Side-chain replacements in a minibinder against a rotifer VCBS repeat protein

An exposed β-strand edge poses a particular problem of recognition. Its backbone offers hydrogen bonds to almost any extended chain, so a selective partner must also fit the side chains around it. On the VCBS repeat-containing protein of Rotaria socialis, the target here, such an edge lay beside a largely aliphatic surface bordered by polar loops and an arginine.

The target sequence, possibly a single domain of the protein: MFLNQTTYPTGNRTSSVAVVDVNNDNKPDIVVANHDSNTVSVLLNNGSGTFLTQTTYTTGSGPRSVAVVDVNSDTKPDIIVANYNSNNVGVLVNNGSGTFLTQSTYATGANPRAVAVVDVNSDNKLDIIVGNAGSNTVSVLLHC

The starting 72-residue minibinder: SYHRMTIDLGGEVKGDSLKSVIRAVKNQMKRTKKLGLTKHLKEFAKKVKETPKEDYWDVITETMALVVKALQ

The two are predicted to dock like this:
Amino acid sequence: MFLNQTTYPTGNRTSSVAVVDVNNDNKPDIVVANHDSNTVSVLLNNGSGTFLTQTTYTTGSGPRSVAVVDVNSDTKPDIIVANYNSNNVGVLVNNGSGTFLTQSTYATGANPRAVAVVDVNSDNKLDIIVGNAGSNTVSVLLHC
Amino acid sequence: SYHRMTIDLGGEVKGDSLKSVIRAVKNQMKRTKKLGLTKHLKEFAKKVKETPKEDYWDVITETMALVVKALQ
Repeated sequence: MFLNQTTYPTGNRTSSVAVVDVNNDNKPDIVVANHDSNTVSVLLNNGSGTFLTQTTYTTGSGPRSVAVVDVNSDTKPDIIVANYNSNNVGVLVNNGSGTFLTQSTYATGANPRAVAVVDVNSDNKLDIIVGNAGSNTVSVLLHC
Repeated sequence: SYHRMTIDLGGEVKGDSLKSVIRAVKNQMKRTKKLGLTKHLKEFAKKVKETPKEDYWDVITETMALVVKALQ
């Protein structure tokens, strides 16, 4: 059985959700890709079953998928976003308190639709695997 | 910084390209003959049946991450 819903404003046409503690307070936070706003929203958990007002971060065009995971080995989860209409993936580095730096972008094939973050070559660095729906390809971004 | 490689799944660009991509992924997994991939082929087929078409690229991407890892 579920309680009645509580709603929180985000951006336009949300396309992907991740739930991860991004500010190291042991409370899962919400990260949402806003496809029609070209942003991601971060909603920090205040610990009483509610979330704070969103903070938005600019992405490329048409963000379609997000993953939230530490990709630079600083123990702070970062945001990885597939920018569907810009044909790249954005990486927004966590600066340590659940705030994020301007994205760095890495080219993909056409229309990246999905991302997976995993160490694929056993070098103990997480890599980014991107499914490109517009070109029927997979991009393998090996972290170096 | 990242070094990019591209894997062409070989599906058709026109028409029902998702079906051709799914078939290509299944064939690629069968042809590698790695033990770990046989198990993942069964899981891929099951997930495709259970997943709405708009989310197939999530399943394809997760599966190809496993394929890439198995080939290293």

The binder's first strand paired with the target segment from N136 to C144, while its third helix lay across the adjacent surface, from target R113 to V120. Every structure and every effect on binding described here came from calculation, and none from experiment. Each design was compared with the parent sequence, meaning the best one found up to that point.

1. With the replacements H3R and V68L, computed binding went down sharply. Position 3, in the binder's strand, kept its backbone hydrogen bond to target L142. In the third helix, V68 had rested against target V120 and V140, whereas leucine reached only V120, and binder T61 and K69 lost packing against target G131 and V120, respectively. The longer side chain may have unseated the helix, although the arginine could also have contributed.

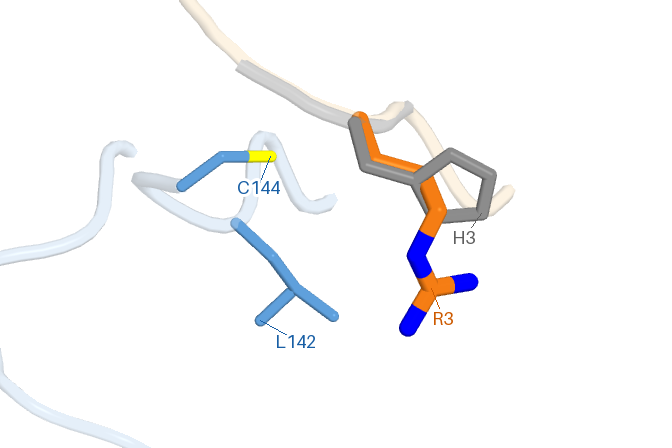
The H3R replacement near target L142 and C144, with the old side chain in gray, the new one in orange and target residues in blue. Each close-up shows one of several predicted models, with close polar atoms joined by dashes; only those that persist from model to model count as bonds in the text.

2. H3S with T6D left predicted binding essentially unchanged. Serine preserved the bond to target L142, as befits an interaction made by the main chain. Farther along the strand, T6 had lain against target T137, and aspartate instead hydrogen-bonded to target S139. One contact had been traded for another, and the parent sequence was retained.

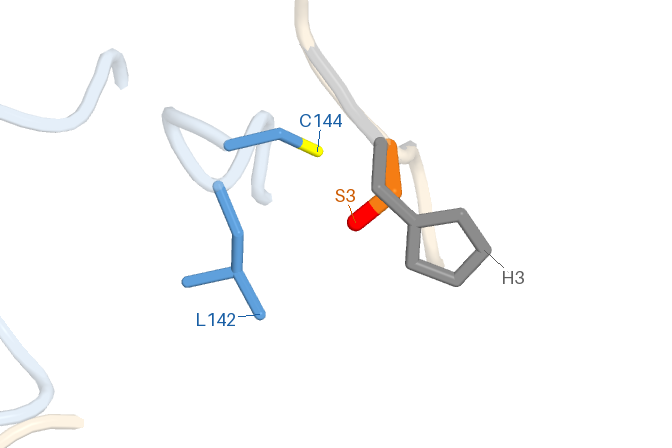
The H3S replacement beside target L142 and C144.

3. The design carrying T6N and W57T scored far below the parent sequence. No reliable model of the complex emerged. In the parent, the indole of W57, on the third helix, had spread over target R113, G131, N132, A133 and N136. Threonine is much too small to cover that area, a plausible cause of the decline, though the strand replacement was not tested separately.

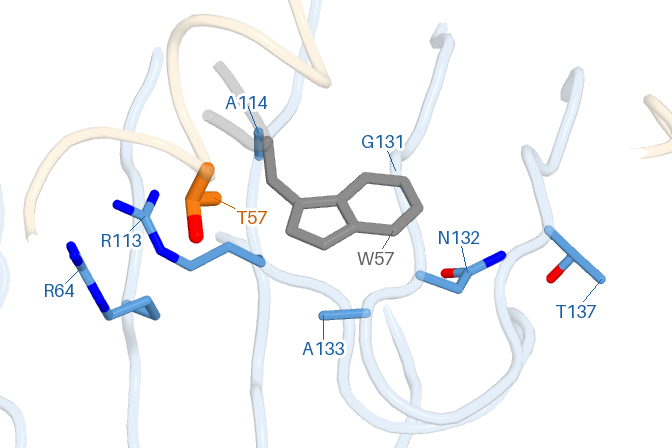
W57T superimposed on the earlier design's pose, with target residues including R113, G131, N132 and A133.

4. H3S together with V13E was predicted to boost binding. Serine again held target L142 through the backbone. In the loop after the strand, V13 had only grazed target N136, and glutamate found no lasting partner. Binder Q72 gained contact with target V120, while binder L9 lost its packing on target N136. These small shifts did not explain the gain. Both replacements entered the parent sequence.

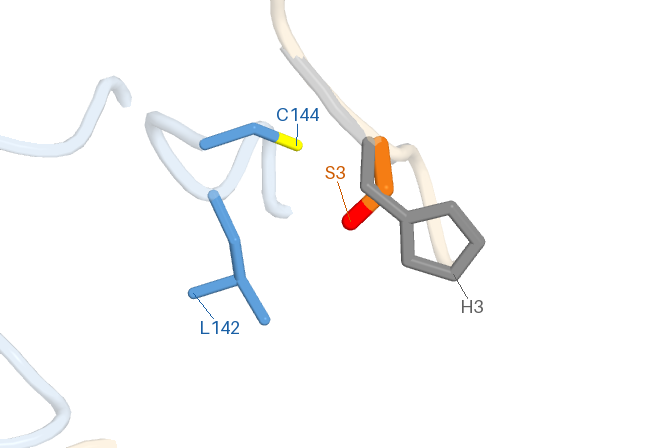
Position 3 of the binder, changed by H3S, with target L142 and C144.

5. S3Y and Q72W made no appreciable difference to computed binding. Tyrosine added side-chain contact with target L142 to the existing backbone bond. At the binder's C-terminus, tryptophan kept contact with target N121 but exchanged V120 for L142. Extra aromatic surface at this end of the site apparently offered little, and neither replacement was kept.

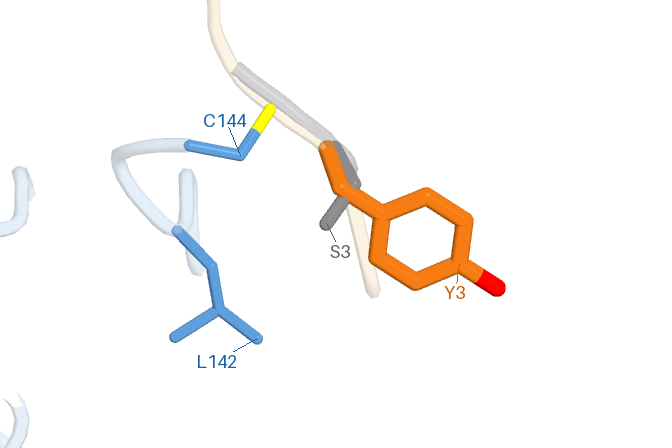
The S3Y replacement next to target L142 and C144.

6. The calculation disfavored S17T combined with D58E. Loop position 17 only brushed target N136, whether serine or threonine. In the third helix, glutamate maintained the salt bridge that D58 had made with target R113 and also touched target A114. Elsewhere, binder L9 regained packing on target N136 and binder Q72 left target V120. The contacts gave no clear reason for the decline.

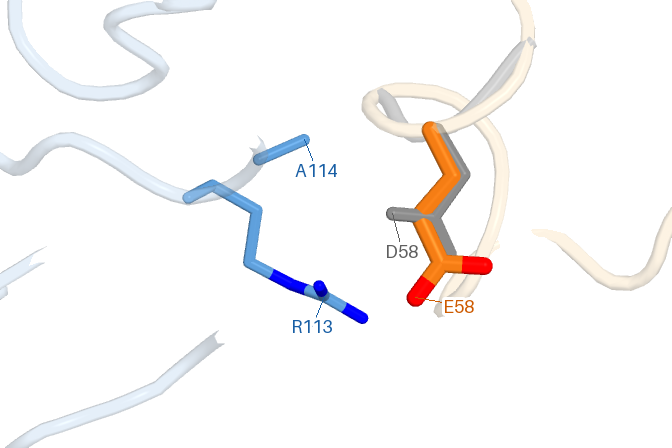
The D58E replacement with target R113 and A114.

7. T6A with E54H was expected to hurt binding severely. Alanine gave up the threonine's contact with target T137 and scarcely reached V138 and S139, while binder R4 lost contact with target S139. Histidine, in the loop before the third helix, kept the backbone hydrogen bond to target R113 but removed a negative charge near that arginine. Poorer strand packing and weaker electrostatic attraction were both possible causes.

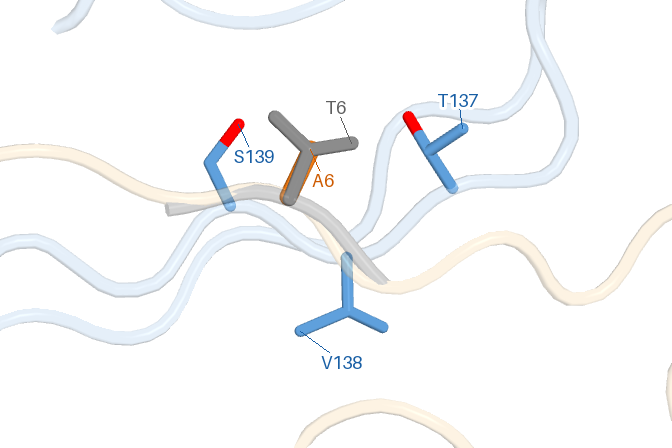
The T6A replacement opposite target T137, V138 and S139.

8. A design with G10R and D55W scored about level with the parent sequence, which remained in place. Arginine at loop position 10 only skimmed target S135 and N136. Tryptophan abolished the salt bridge between binder D55 and target R113 and made no persistent contact of its own. That ion pair therefore seemed dispensable, perhaps because exposed charges are already well solvated by water.

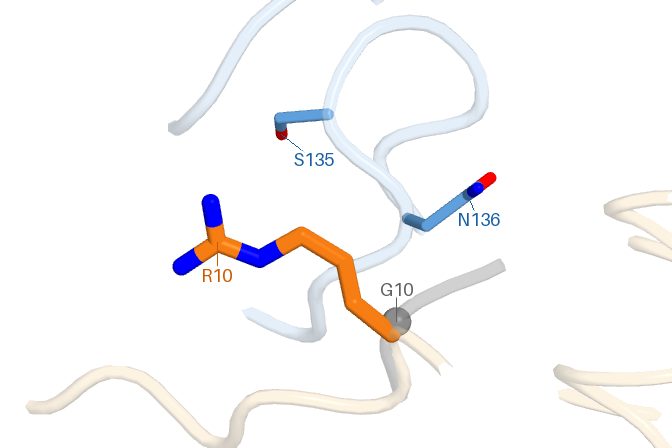
The G10R replacement near target S135 and N136.

9. Computed binding went up with T6D and Q28L. Aspartate again left target T137 to hydrogen-bond with S139, whose hydroxyl suits a carboxylate. Binder G10 gained a backbone bond to target N136, and binder R4 shifted toward target T108, losing contact with S139 and a bond to the A107 backbone. Position 28, in the first helix, had no steady target contact before or after. Since T6D had brought no net gain in design 2, it could not be credited alone. Both replacements were carried forward.

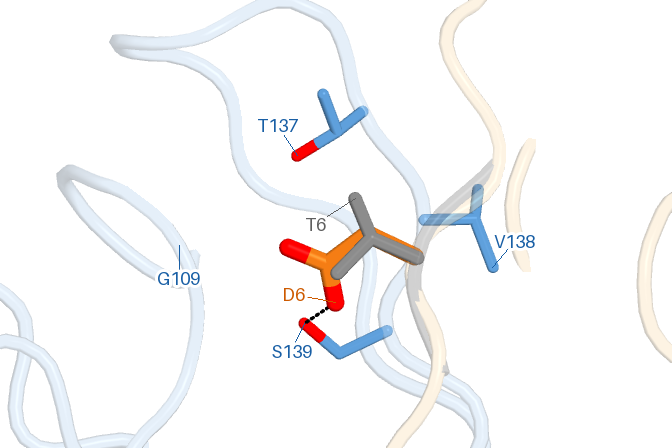
The T6D replacement among target G109, T137, V138 and S139.

10. D8L and W57N were predicted to diminish binding greatly, and the complex could not be modelled with confidence. D8, at the end of the strand, had been only marginally in touch with target N136 and T137. Asparagine, like threonine earlier, lacked the broad ring that had covered the target around R113 and G131 to A133. The repeated pattern implicated the loss of tryptophan, although neither design isolated it.

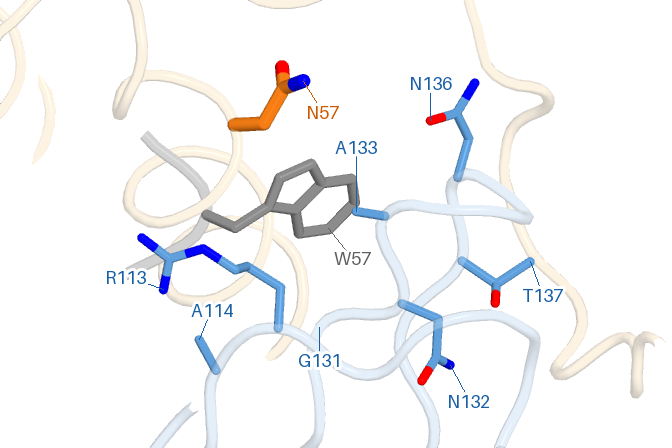
W57N overlaid on the earlier design's pose, with target residues including R113, G131, A133 and N136.

11. The calculation favored L18D with T32L. Both positions lay in the first helix, and neither held a steady contact with the target before or after. The preceding binder loop, however, became engaged: G15 formed a backbone bond with target G134, and D16 packed against and hydrogen-bonded to target Y84. Binder V21 left target N136, and binder D55 and D58 lost their salt bridges to target R113. The effect was presumably indirect, perhaps because aspartate can stabilize the start of a helix and so position the loop. This design became the parent sequence.

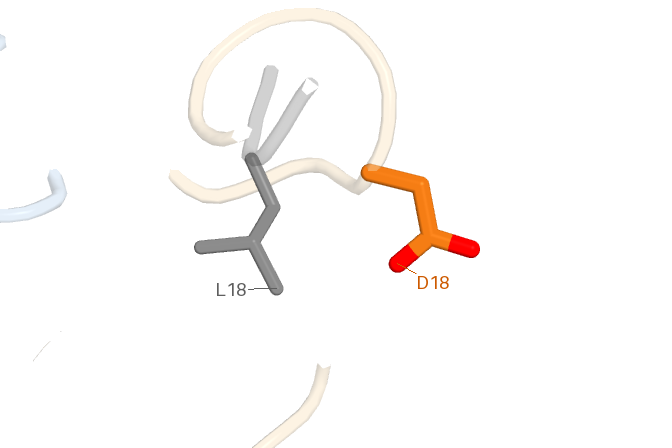
The L18D replacement, with the old binder superimposed on the new pose and no target residue near enough to be drawn.

12. With Y2M and T61W, the design fell far below the parent sequence in computed binding. Its placement on the target was uncertain. Y2, near the start of the strand, had nestled among target Y106, I128, L141, L142 and H143, where flexible methionine might substitute poorly for a flat ring. T61, in the third helix, had fitted against target A114, V115, I129 and V130 and hydrogen-bonded to the G131 backbone, probably leaving little room for an indole.

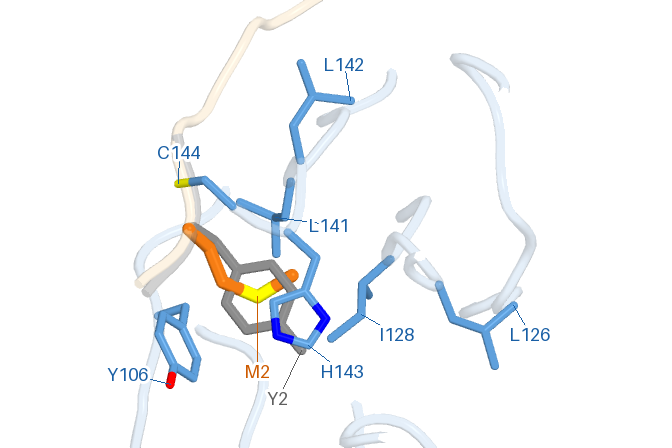
The Y2M replacement amid target residues including Y106, I128, L141 and H143.

13. T61Y and K69F were expected to hurt binding badly, and no trustworthy pose was obtained. A second aromatic residue at position 61 strengthened the inference that this space suited only a small side chain. Phenylalanine, however, also removed the polar group of K69, a third-helix residue that had bonded to the backbone of target D119 while lying against V120.

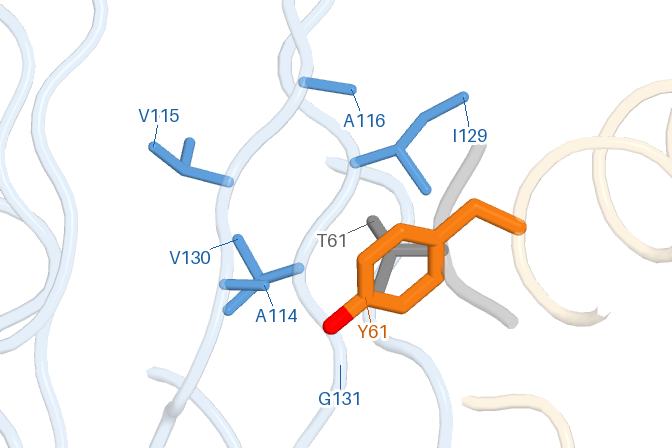
The T61Y replacement facing target A114 to A116 and I129 to G131.

14. Predicted binding dropped steeply with D6G and L9E. The binder shifted on the target. Glycine lost the hydrogen bond to target S139, and loop position 9 exchanged its backbone pairing with target N136 for a bond to target R13. Binder S1 and Y2 lost contacts at the other end of the strand, and new ones, including a salt bridge from binder E13 to target R64, did not compensate. Glycine's low strand propensity and the added charge may each have disturbed the pairing.

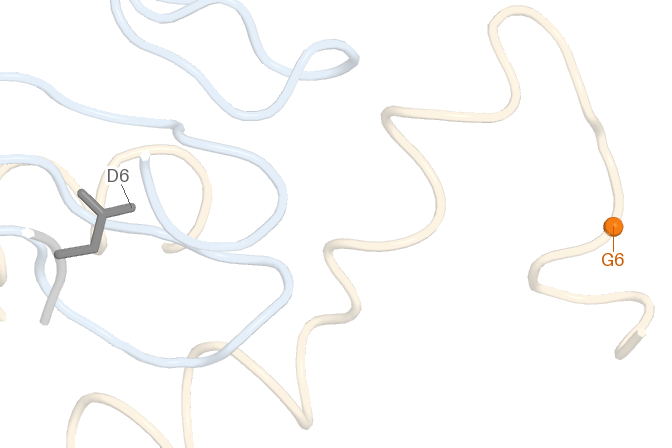
The D6G replacement, with the old binder overlaid on the new pose and no target residue within drawing range.

15. Y2G with D16S was strongly disfavored by the calculation. Glycine made a backbone bond to target L142 but surrendered all the packing of the tyrosine ring. Serine kept the hydrogen bond to target Y84, yet lost the packing on target Y84 and A133 and the salt bridge to target R113 that D16 had made in the parent. Hydrogen bonds alone apparently could not make up for the missing surface and charge.

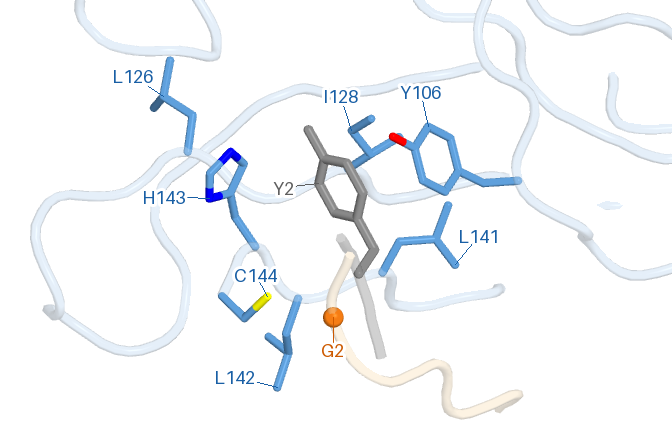
The Y2G replacement surrounded by target residues including Y106, I128, L141 and H143.

16. I7F and K69Q left computed binding about where it had been, and were not adopted. Phenylalanine kept the strand's backbone bond to target V138 and added contact with target V140. Glutamine reproduced the lysine's interactions with target D119 and V120, suggesting that a long polar side chain sufficed there without a positive charge.

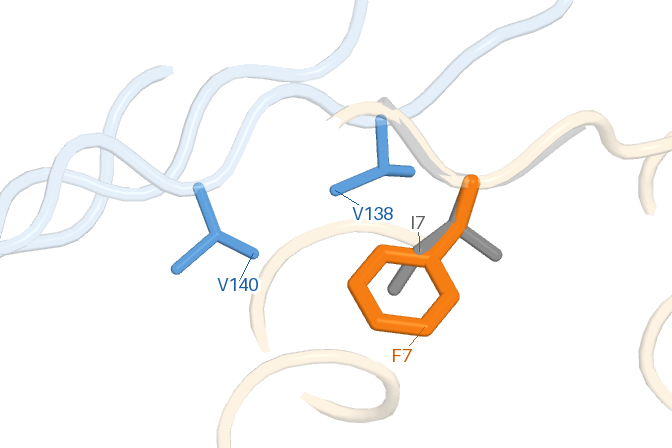
The I7F replacement beside target V138 and V140.

The best sequence was that of design 11, which carried H3S, T6D, V13E, L18D, Q28L and T32L. It was predicted to bind far better than the starting minibinder, with a confidently modelled interface.

Its sequence: SYSRMDIDLGGEEKGDSDKSVIRAVKNLMKRLKKLGLTKHLKEFAKKVKETPKEDYWDVITETMALVVKALQ

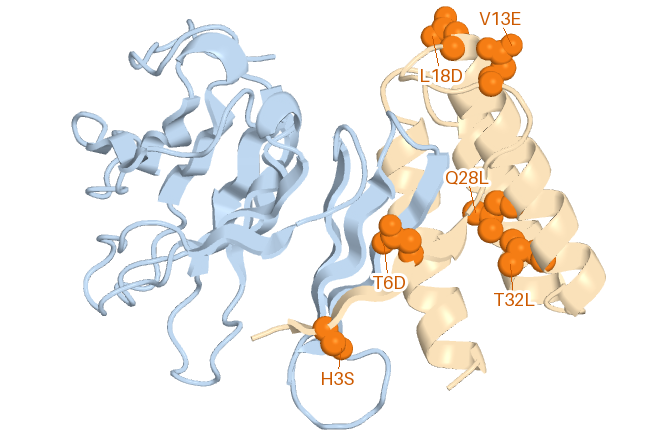
The final complex, with the target in pale blue, the binder in pale orange and the side chains that differ from the start as orange spheres.

For this target, the predictions favored a binder strand paired by its backbone from target N136 to C144, with tyrosine at binder position 2 against target Y106, I128 and L141. Position 3 accepted histidine, serine or tyrosine, and position 7 either isoleucine or phenylalanine. Threonine or aspartate suited position 6, and the following loop was best modelled with D16 meeting target Y84 and R113. On the third helix, the predictions favored the broad ring of W57, the small hydroxyl-bearing T61, compact nonpolar V68 and a long polar residue at 69, while the salt bridge from D55 appeared expendable. Replacements outside the interface also accompanied every predicted gain.

Because replacements came in pairs, the features to avoid remained inferences. The calculation disfavored designs that removed the ring at 2 or 57, put an aromatic residue at 61, lengthened 68, placed alanine or glycine at 6, or introduced a charge at 9.